Student: The target is an MPN domain-containing protein from Bdellovibrionales: MSQIHNSHSAFNLLKSKFNPTAEEFWLLTLNSVLELTQTILISKGTLNHCPVHPRDLFRECIKANAFTFIIAHNHPSLDVTPSPEDTKLTQRLFRISKILEIPMADHIIFTDKNYFSLRENNSISWK

The starting nanobody, numbered sequentially along its chain, is: QVQLVESGGGLVQAGGSLRLSCAASGFSVSDSDMAWYRQAPGKEREWVAAIVGEIQIEKYADSVKGRFTISRDNAKNTVYLQMNSLKPEDTAVYYCYVFYDDDYWGQGTQVTVSA

A model of the two together, with the target as the first chain:
């Protein structure tokens, strides 16, 4: 199984899933030694909109018995800058992850060539 | 003012049952994220179960899964922990927890399970 030690290793696994025609939201579930266990498409939207339902995401985490997880979505625009909606969603999911004891490790916005890690850039309070 | 008051603890024989209550005031439990934690003597506080109101999900620690059930009664503004098939290793002070605008903890209720 692939280990995900950092955002770059997560991006290397994600870049081939880049969809130039729609935003897609992915869930990467990890075990206690940070091995990737599942890669799950959670939602598929439009060019600039992708609704994510936290219930669906956390249900998949629980089914997968995830120790931790990463969420990721692509930007067809090729601009990996997080929108205010991306930041708000990340904070909401992070809070839920804490109470459920399934830590959210990161949110990655990606294209086929580059990525933005919301954790590395302190886009929310990760405390 | 947010307050949590636990009750329902006590002494019970192994294999027995108890229901803990966490009465909440200053906020509504209906859409709140609440959890039960426990702390045995000489050990760190341990997460036991959570109920996430926004997404209507309950989750349990592996050590209590299938034996404990978290639930809520919105009319009484109360969260419950039904504890069945109790074991001596379940002996601890049980704490109710909510995140509302900050972390809030109850005072705790003692559960003692005798062999």
């Amino acid at each position: 199984m692939s280990q995900i030690h950092n955002s770059h290793s997560a991006f290397n696994l994600l870049k081939s899933k880049f969809n130039p025609t729609a935003e897609e939201f992915w869930l990467l579930t990890l075990n206690s030694v940070l091995e990737l266990t599942q890669t799950i498409l959670i939602s598929k939207g439009t060019l600039n909109h992708c609704p994510v339902h936290p219930r669906d995401l956390f249900r998949e985490c629980i089914k997968a018995n995830a120790f931790t997880f990463i969420i990721a979505h692509n930007h067809p625009s090729l601009d990996v800058t997080p929108s205010p909606e991306d930041t708000k969603l990340t904070q909401r999911l992070f809070r839920i992850s804490k109470i459920l004891e399934i830590p959210m490790a990161d949110h990655i916005i990606f294209t086929d060539k580059n990525y933005f890690s919301l954790r590395e850039n302190n886009s929310i309070s990760w405390k | 003012q947010v307050q949590l008051v636990e009750s329902g603890g006590g002494l019970v024989q192994a294999g027995g049952s108890l229901r803990l209550s966490c009465a909440a005031s200053g906020f509504s439990v209906s859409d709140s994220d609440m959890a039960w934690y426990r702390q045995a003597p000489g050990k760190e506080r341990e997460w036991v179960a959570a109920i996430v109101g926004e997404i209507q999900i309950e989750k349990y620690a592996d050590s209590v899964k299938g034996r404990f059930t978290i639930s809520r009664d919105n009319a009484k503004n109360t969260v419950y922990l039904q504890m069945n098939s109790l074991k001596p290793e379940d002996t601890a002070v049980y704490y109710c927890y909510v995140f509302y605008d900050d972390d809030y903890w109850g005072q705790g209720t003692q559960v003692t399970v005798s062999a």

All structures and binding changes here are computed predictions, not laboratory measurements.

What does V52I/E54Y do to the binder?

Tutor: Predicted affinity decreases sharply. In the starting design, our baseline, CDR2 residue V52 rests against the target's I96 and L100, while E54 forms a salt bridge with the target's R92. The mutant cannot be placed reliably. Losing the charge pair or adding bulk could be responsible, and the swaps cannot be separated.

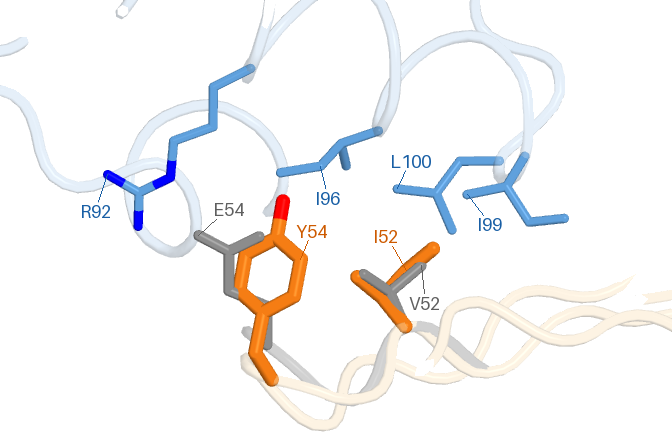
V52I/E54Y laid onto the baseline pose near target R92, I96, I99 and L100, with old side chains gray, new ones orange and target residues blue. Only one of the repeated predictions is pictured each time, with dashes for its possible hydrogen bonds; the text counts only contacts that most of the models share.

Student: What about D33K/E54R?

Tutor: Predicted binding is greatly reduced, with no dependable pose. The binder's D33, in CDR1, lies against target I99. Both swaps turn an acid into a long, positive side chain near the target's R92 and R95, so repulsion may add to the loss of E54's salt bridge.

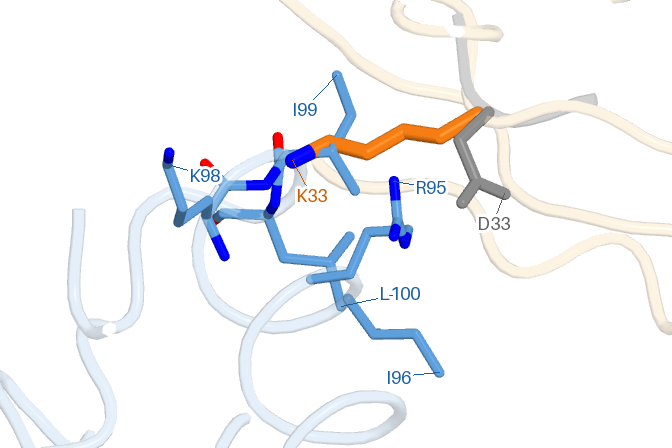
D33K overlaid on the baseline pose beside target R95, I96, K98, I99 and L100.

Student: How does V52A/D102G fare?

Tutor: Predicted affinity increases, making this the new baseline. Alanine at 52 keeps valine's contact with target L100 but no longer reaches I96. Binder position 102, in CDR3, has no consistent target contact before or after. A smaller residue may let CDR2 settle, or glycine may relax CDR3, but the contacts don't account for the gain.

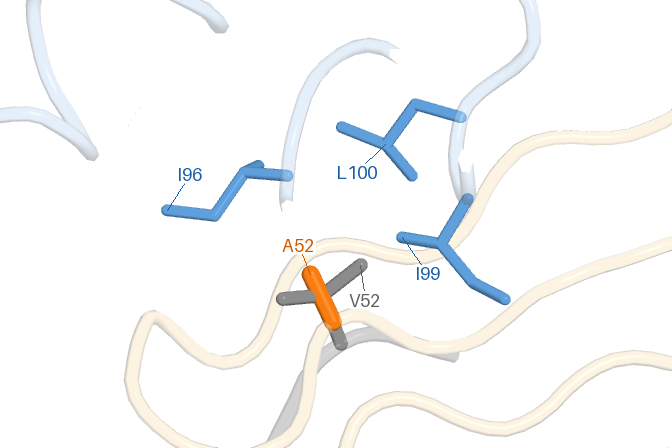
V52A with target I96, I99 and L100.

Student: And D33N/F99D on that baseline?

Tutor: Predicted binding is improved, and both swaps carry forward. N33 touches target I99 as the aspartate did. In CDR3, F99 only leaned on target R95, whereas D99 forms a salt bridge with it. The binder's Y100 also gains a backbone hydrogen bond to R95, and its E54 now touches target I96. The new charge pair is a plausible cause, though a neutral amide beside hydrophobic I99 may help too.

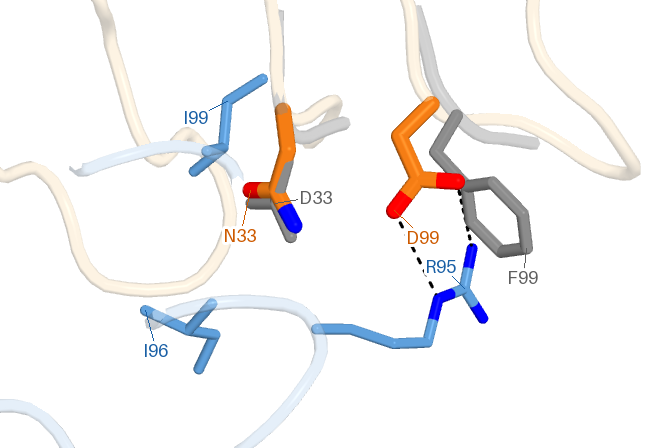
D33N/F99D with target R95, I96 and I99.

Student: What happens with Y97W/Y100R in CDR3?

Tutor: Predicted affinity decreases. W97 still meets target I99, as tyrosine did, but the binder's A35 loses its contact there. R100 makes no lasting contact, and both the backbone bond and D99's salt bridge to target R95 disappear. Binder E54 pairs with R95 instead, and K59 gains a hydrogen bond to target E101's backbone. This rearrangement apparently fails to make up the losses.

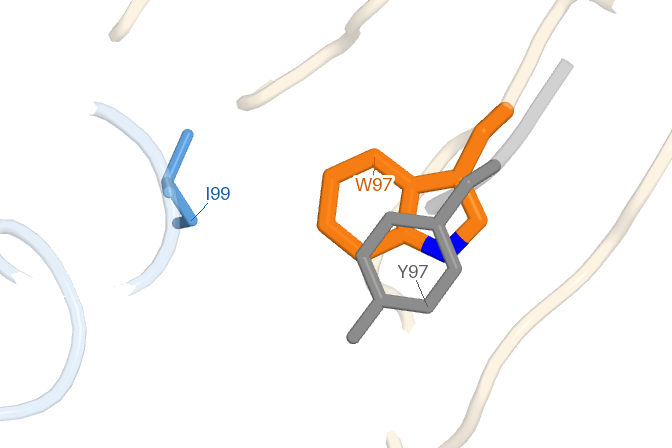
Y97W beside target I99.

Student: What comes of A52V/Q56G in CDR2?

Tutor: Predicted binding is strongly reduced, and the placement becomes uncertain. In the baseline, A52 touches target L100 and Q56 makes a backbone hydrogen bond to target R55. Glycine could retain such a bond but may loosen the loop. Valine was accommodated in the starting design, so its size alone is an unconvincing explanation.

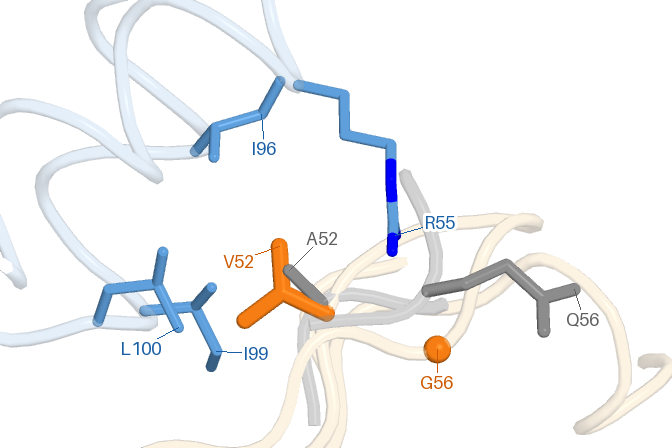
A52V/Q56G superimposed on the baseline pose with target R55, I96, I99 and L100.

Student: How about A35I/Y97I?

Tutor: There is a large decrease in predicted affinity, and no trustworthy pose emerges. The binder's A35, in CDR1, and Y97 both nestle against target I99. Isoleucine suits that neighbor chemically, but enlarging the alanine while removing the aromatic ring probably spoils the shape of the pocket. Either swap could dominate.

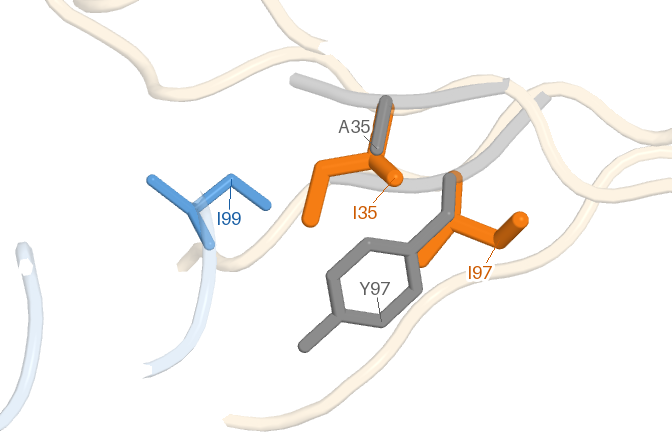
A35I/Y97I laid onto the baseline pose around target I99.

Student: What does E54W do alone?

Tutor: Predicted binding is greatly reduced. The baseline's E54 pairs with target R92 and touches I96, while the tryptophan mutant has no convincing placement. This single swap shows that the position matters: the large ring cannot form the salt bridge and may not fit.

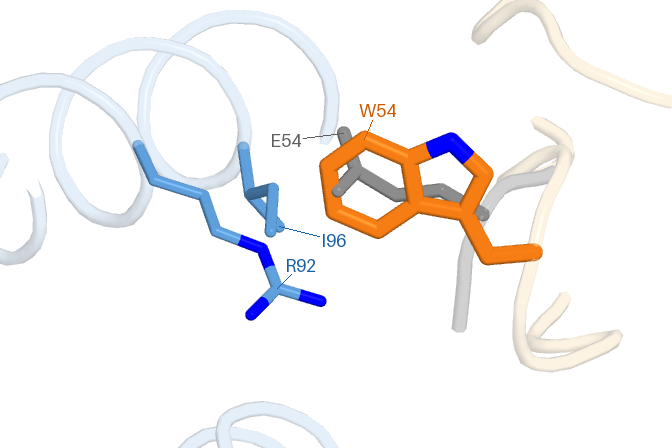
E54W overlaid on the baseline pose near target R92 and I96.

Student: And Q56N/Y100H?

Tutor: Predicted binding is essentially unchanged, so the baseline stays. N56 keeps glutamine's backbone hydrogen bond to target R55, as one might expect when the main chain does the work. H100 only grazes target R95, where tyrosine made a backbone bond. That bond seems dispensable, unless the two swaps offset each other.

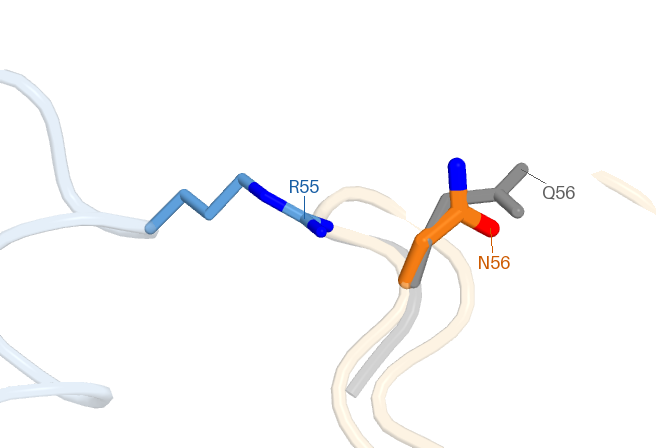
Q56N beside target R55.

Student: What is the result of A52I/K59E?

Tutor: Predicted affinity decreases steeply, leaving no reliable pose. In the baseline, K59 of CDR2 lies along the target's L100 and I102 and donates a hydrogen bond to L100's backbone. Glutamate's side chain cannot do that, and brings negative charge near target E101. Isoleucine at 52 may also crowd L100, so the blame cannot be assigned.

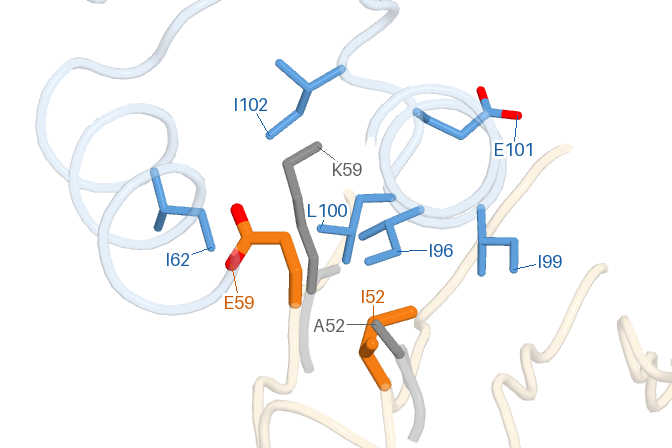
A52I/K59E with target I62, I96, I99, L100, E101 and I102.

Student: What about I51Y?

Tutor: Predicted affinity increases, and this mutant becomes the baseline. Neither isoleucine nor tyrosine at this CDR2 position touches the target consistently, so the contacts offer no explanation. An indirect effect on the loop, which holds several contacting residues, is possible.

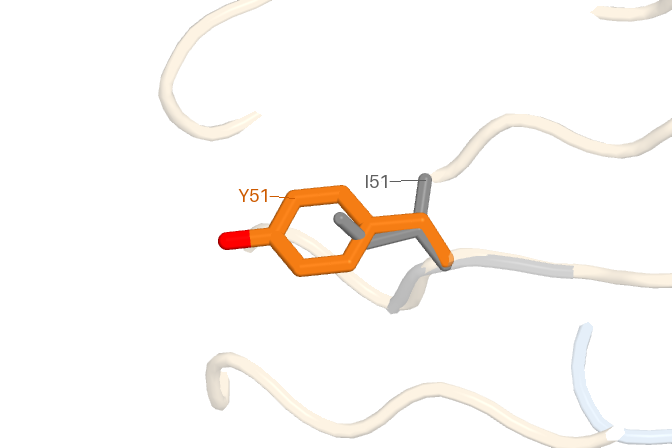
I51Y, with no target residue near enough to draw.

Student: How does I55Q compare with that baseline?

Tutor: Predicted binding is reduced. I55, in CDR2, sits against the target's P54, R55, F58 and I96. Glutamine keeps the others and adds a backbone hydrogen bond to R55, but loses F58, while the binder's E54 loses touch with I96. This largely nonpolar patch appears to value hydrophobic packing above the added bond.

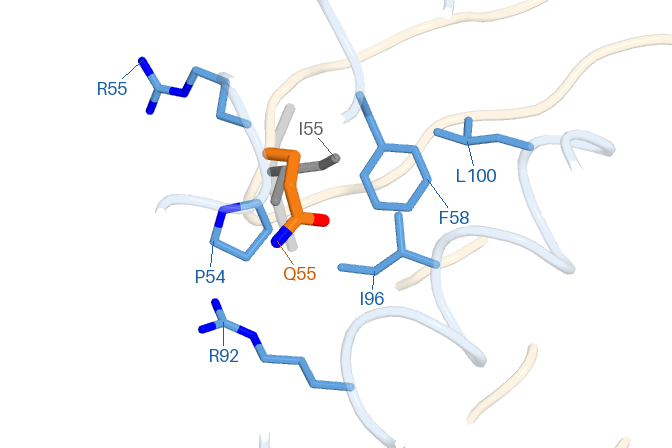
I55Q among target P54, R55, F58, R92, I96 and L100.

Student: What does Y97W do by itself?

Tutor: Predicted affinity decreases. As in the Y97W/Y100R mutant, tryptophan keeps the contact with target I99, binder A35 loses it, and binder E54 gains a salt bridge to target R95. The larger ring probably nudges I99 away from A35, and the extra charge pair does not compensate.

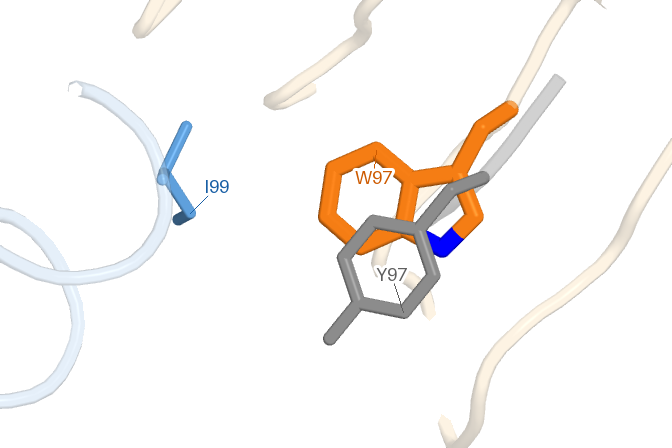
Y97W against target I99.

Student: And E54I/D99S?

Tutor: Predicted binding is severely reduced, with no credible placement. These swaps remove the acids that pair with the target's R92 and R95, respectively. Neither isoleucine nor serine can supply that charge, which suggests that the salt bridges help anchor the binder on this helix.

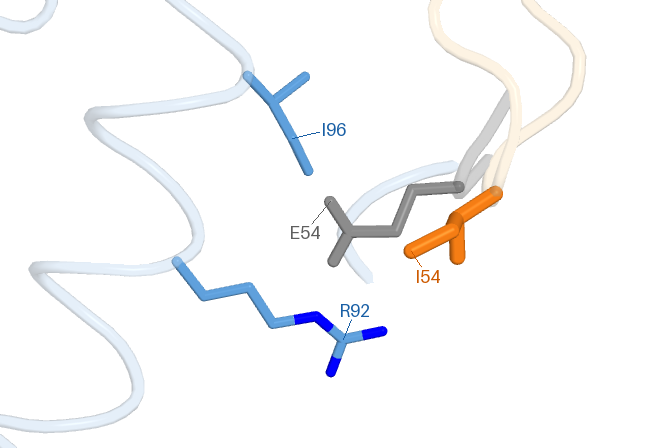
E54I near target R92 and I96.

Student: What happens with E54K?

Tutor: Predicted affinity decreases, though less than with E54W. Glutamate's contacts with target R92 and I96 are gone, and lysine makes no stable replacements. Its flexible chain may swing clear more easily than tryptophan's ring. Charge reversal at 54 therefore may not fully explain the larger drop with D33K/E54R.

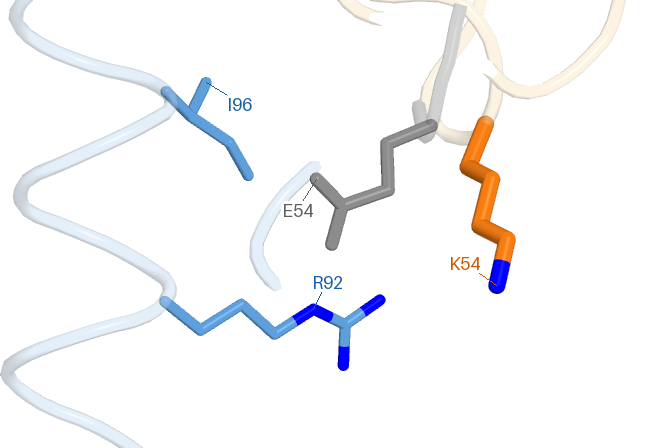
E54K with target R92 and I96.

Student: How does D99T fare?

Tutor: Predicted binding is reduced. The salt bridge to target R95 vanishes, and threonine only brushes R95 and I99. The binder's D103 gains a salt bridge to target K98, but this is not enough. With the swap isolated, the result supports an acid at binder position 99.

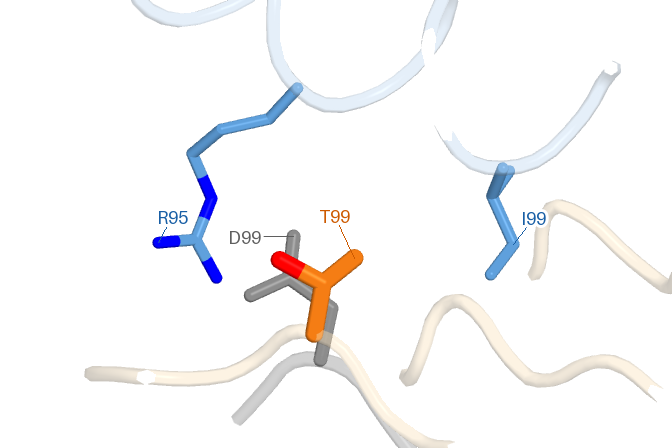
D99T beside target R95 and I99.

Student: Which design is best overall?

Tutor: The one carrying D33N/I51Y/V52A/F99D/D102G. Its interface is confidently modelled, and its predicted binding is greatly improved over the start. Its sequence is: QVQLVESGGGLVQAGGSLRLSCAASGFSVSDSNMAWYRQAPGKEREWVAAYAGEIQIEKYADSVKGRFTISRDNAKNTVYLQMNSLKPEDTAVYYCYVDYDGDYWGQGTQVTVSA

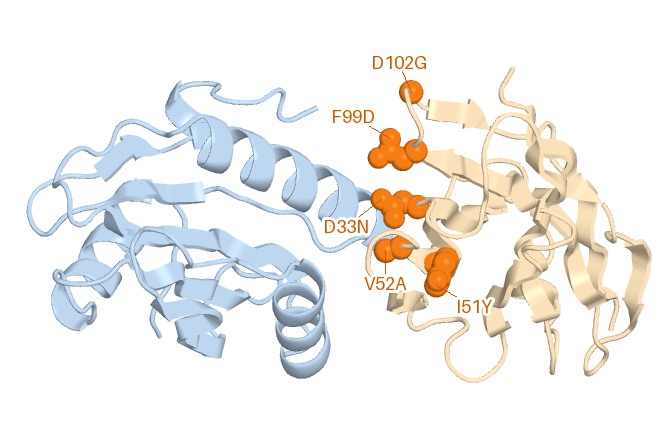
The final complex, with the target pale blue, the binder pale orange and side chains that differ from the start as orange spheres.

Student: What does this target want from a binder?

Tutor: The predictions favor a closely fitting hydrophobic contact flanked by acids. The binder's E54 and D99 pair with the target's R92 and R95, and replacing either alone reduces predicted binding.

Target I99 is cradled by binder N33, A35, A50 and Y97, with tyrosine preferred to tryptophan at 97. Target L100 meets binder A52, I57, K59 and framework W47. W47 and K59 also hydrogen-bond to the target's backbone at I99 and L100, respectively. Binder I55 and I57 cover target R55 and F58, and position 55 does better with hydrophobic isoleucine than with polar glutamine.

Small residues at 35 and 52 and lysine at 59 look safest, though that evidence comes from paired swaps. Tyrosine at 51 is favored without any steady contact. The predictions argue against bulk or positive charge at 54, crowding around target I99 and L100, and giving up packing for an extra polar bond.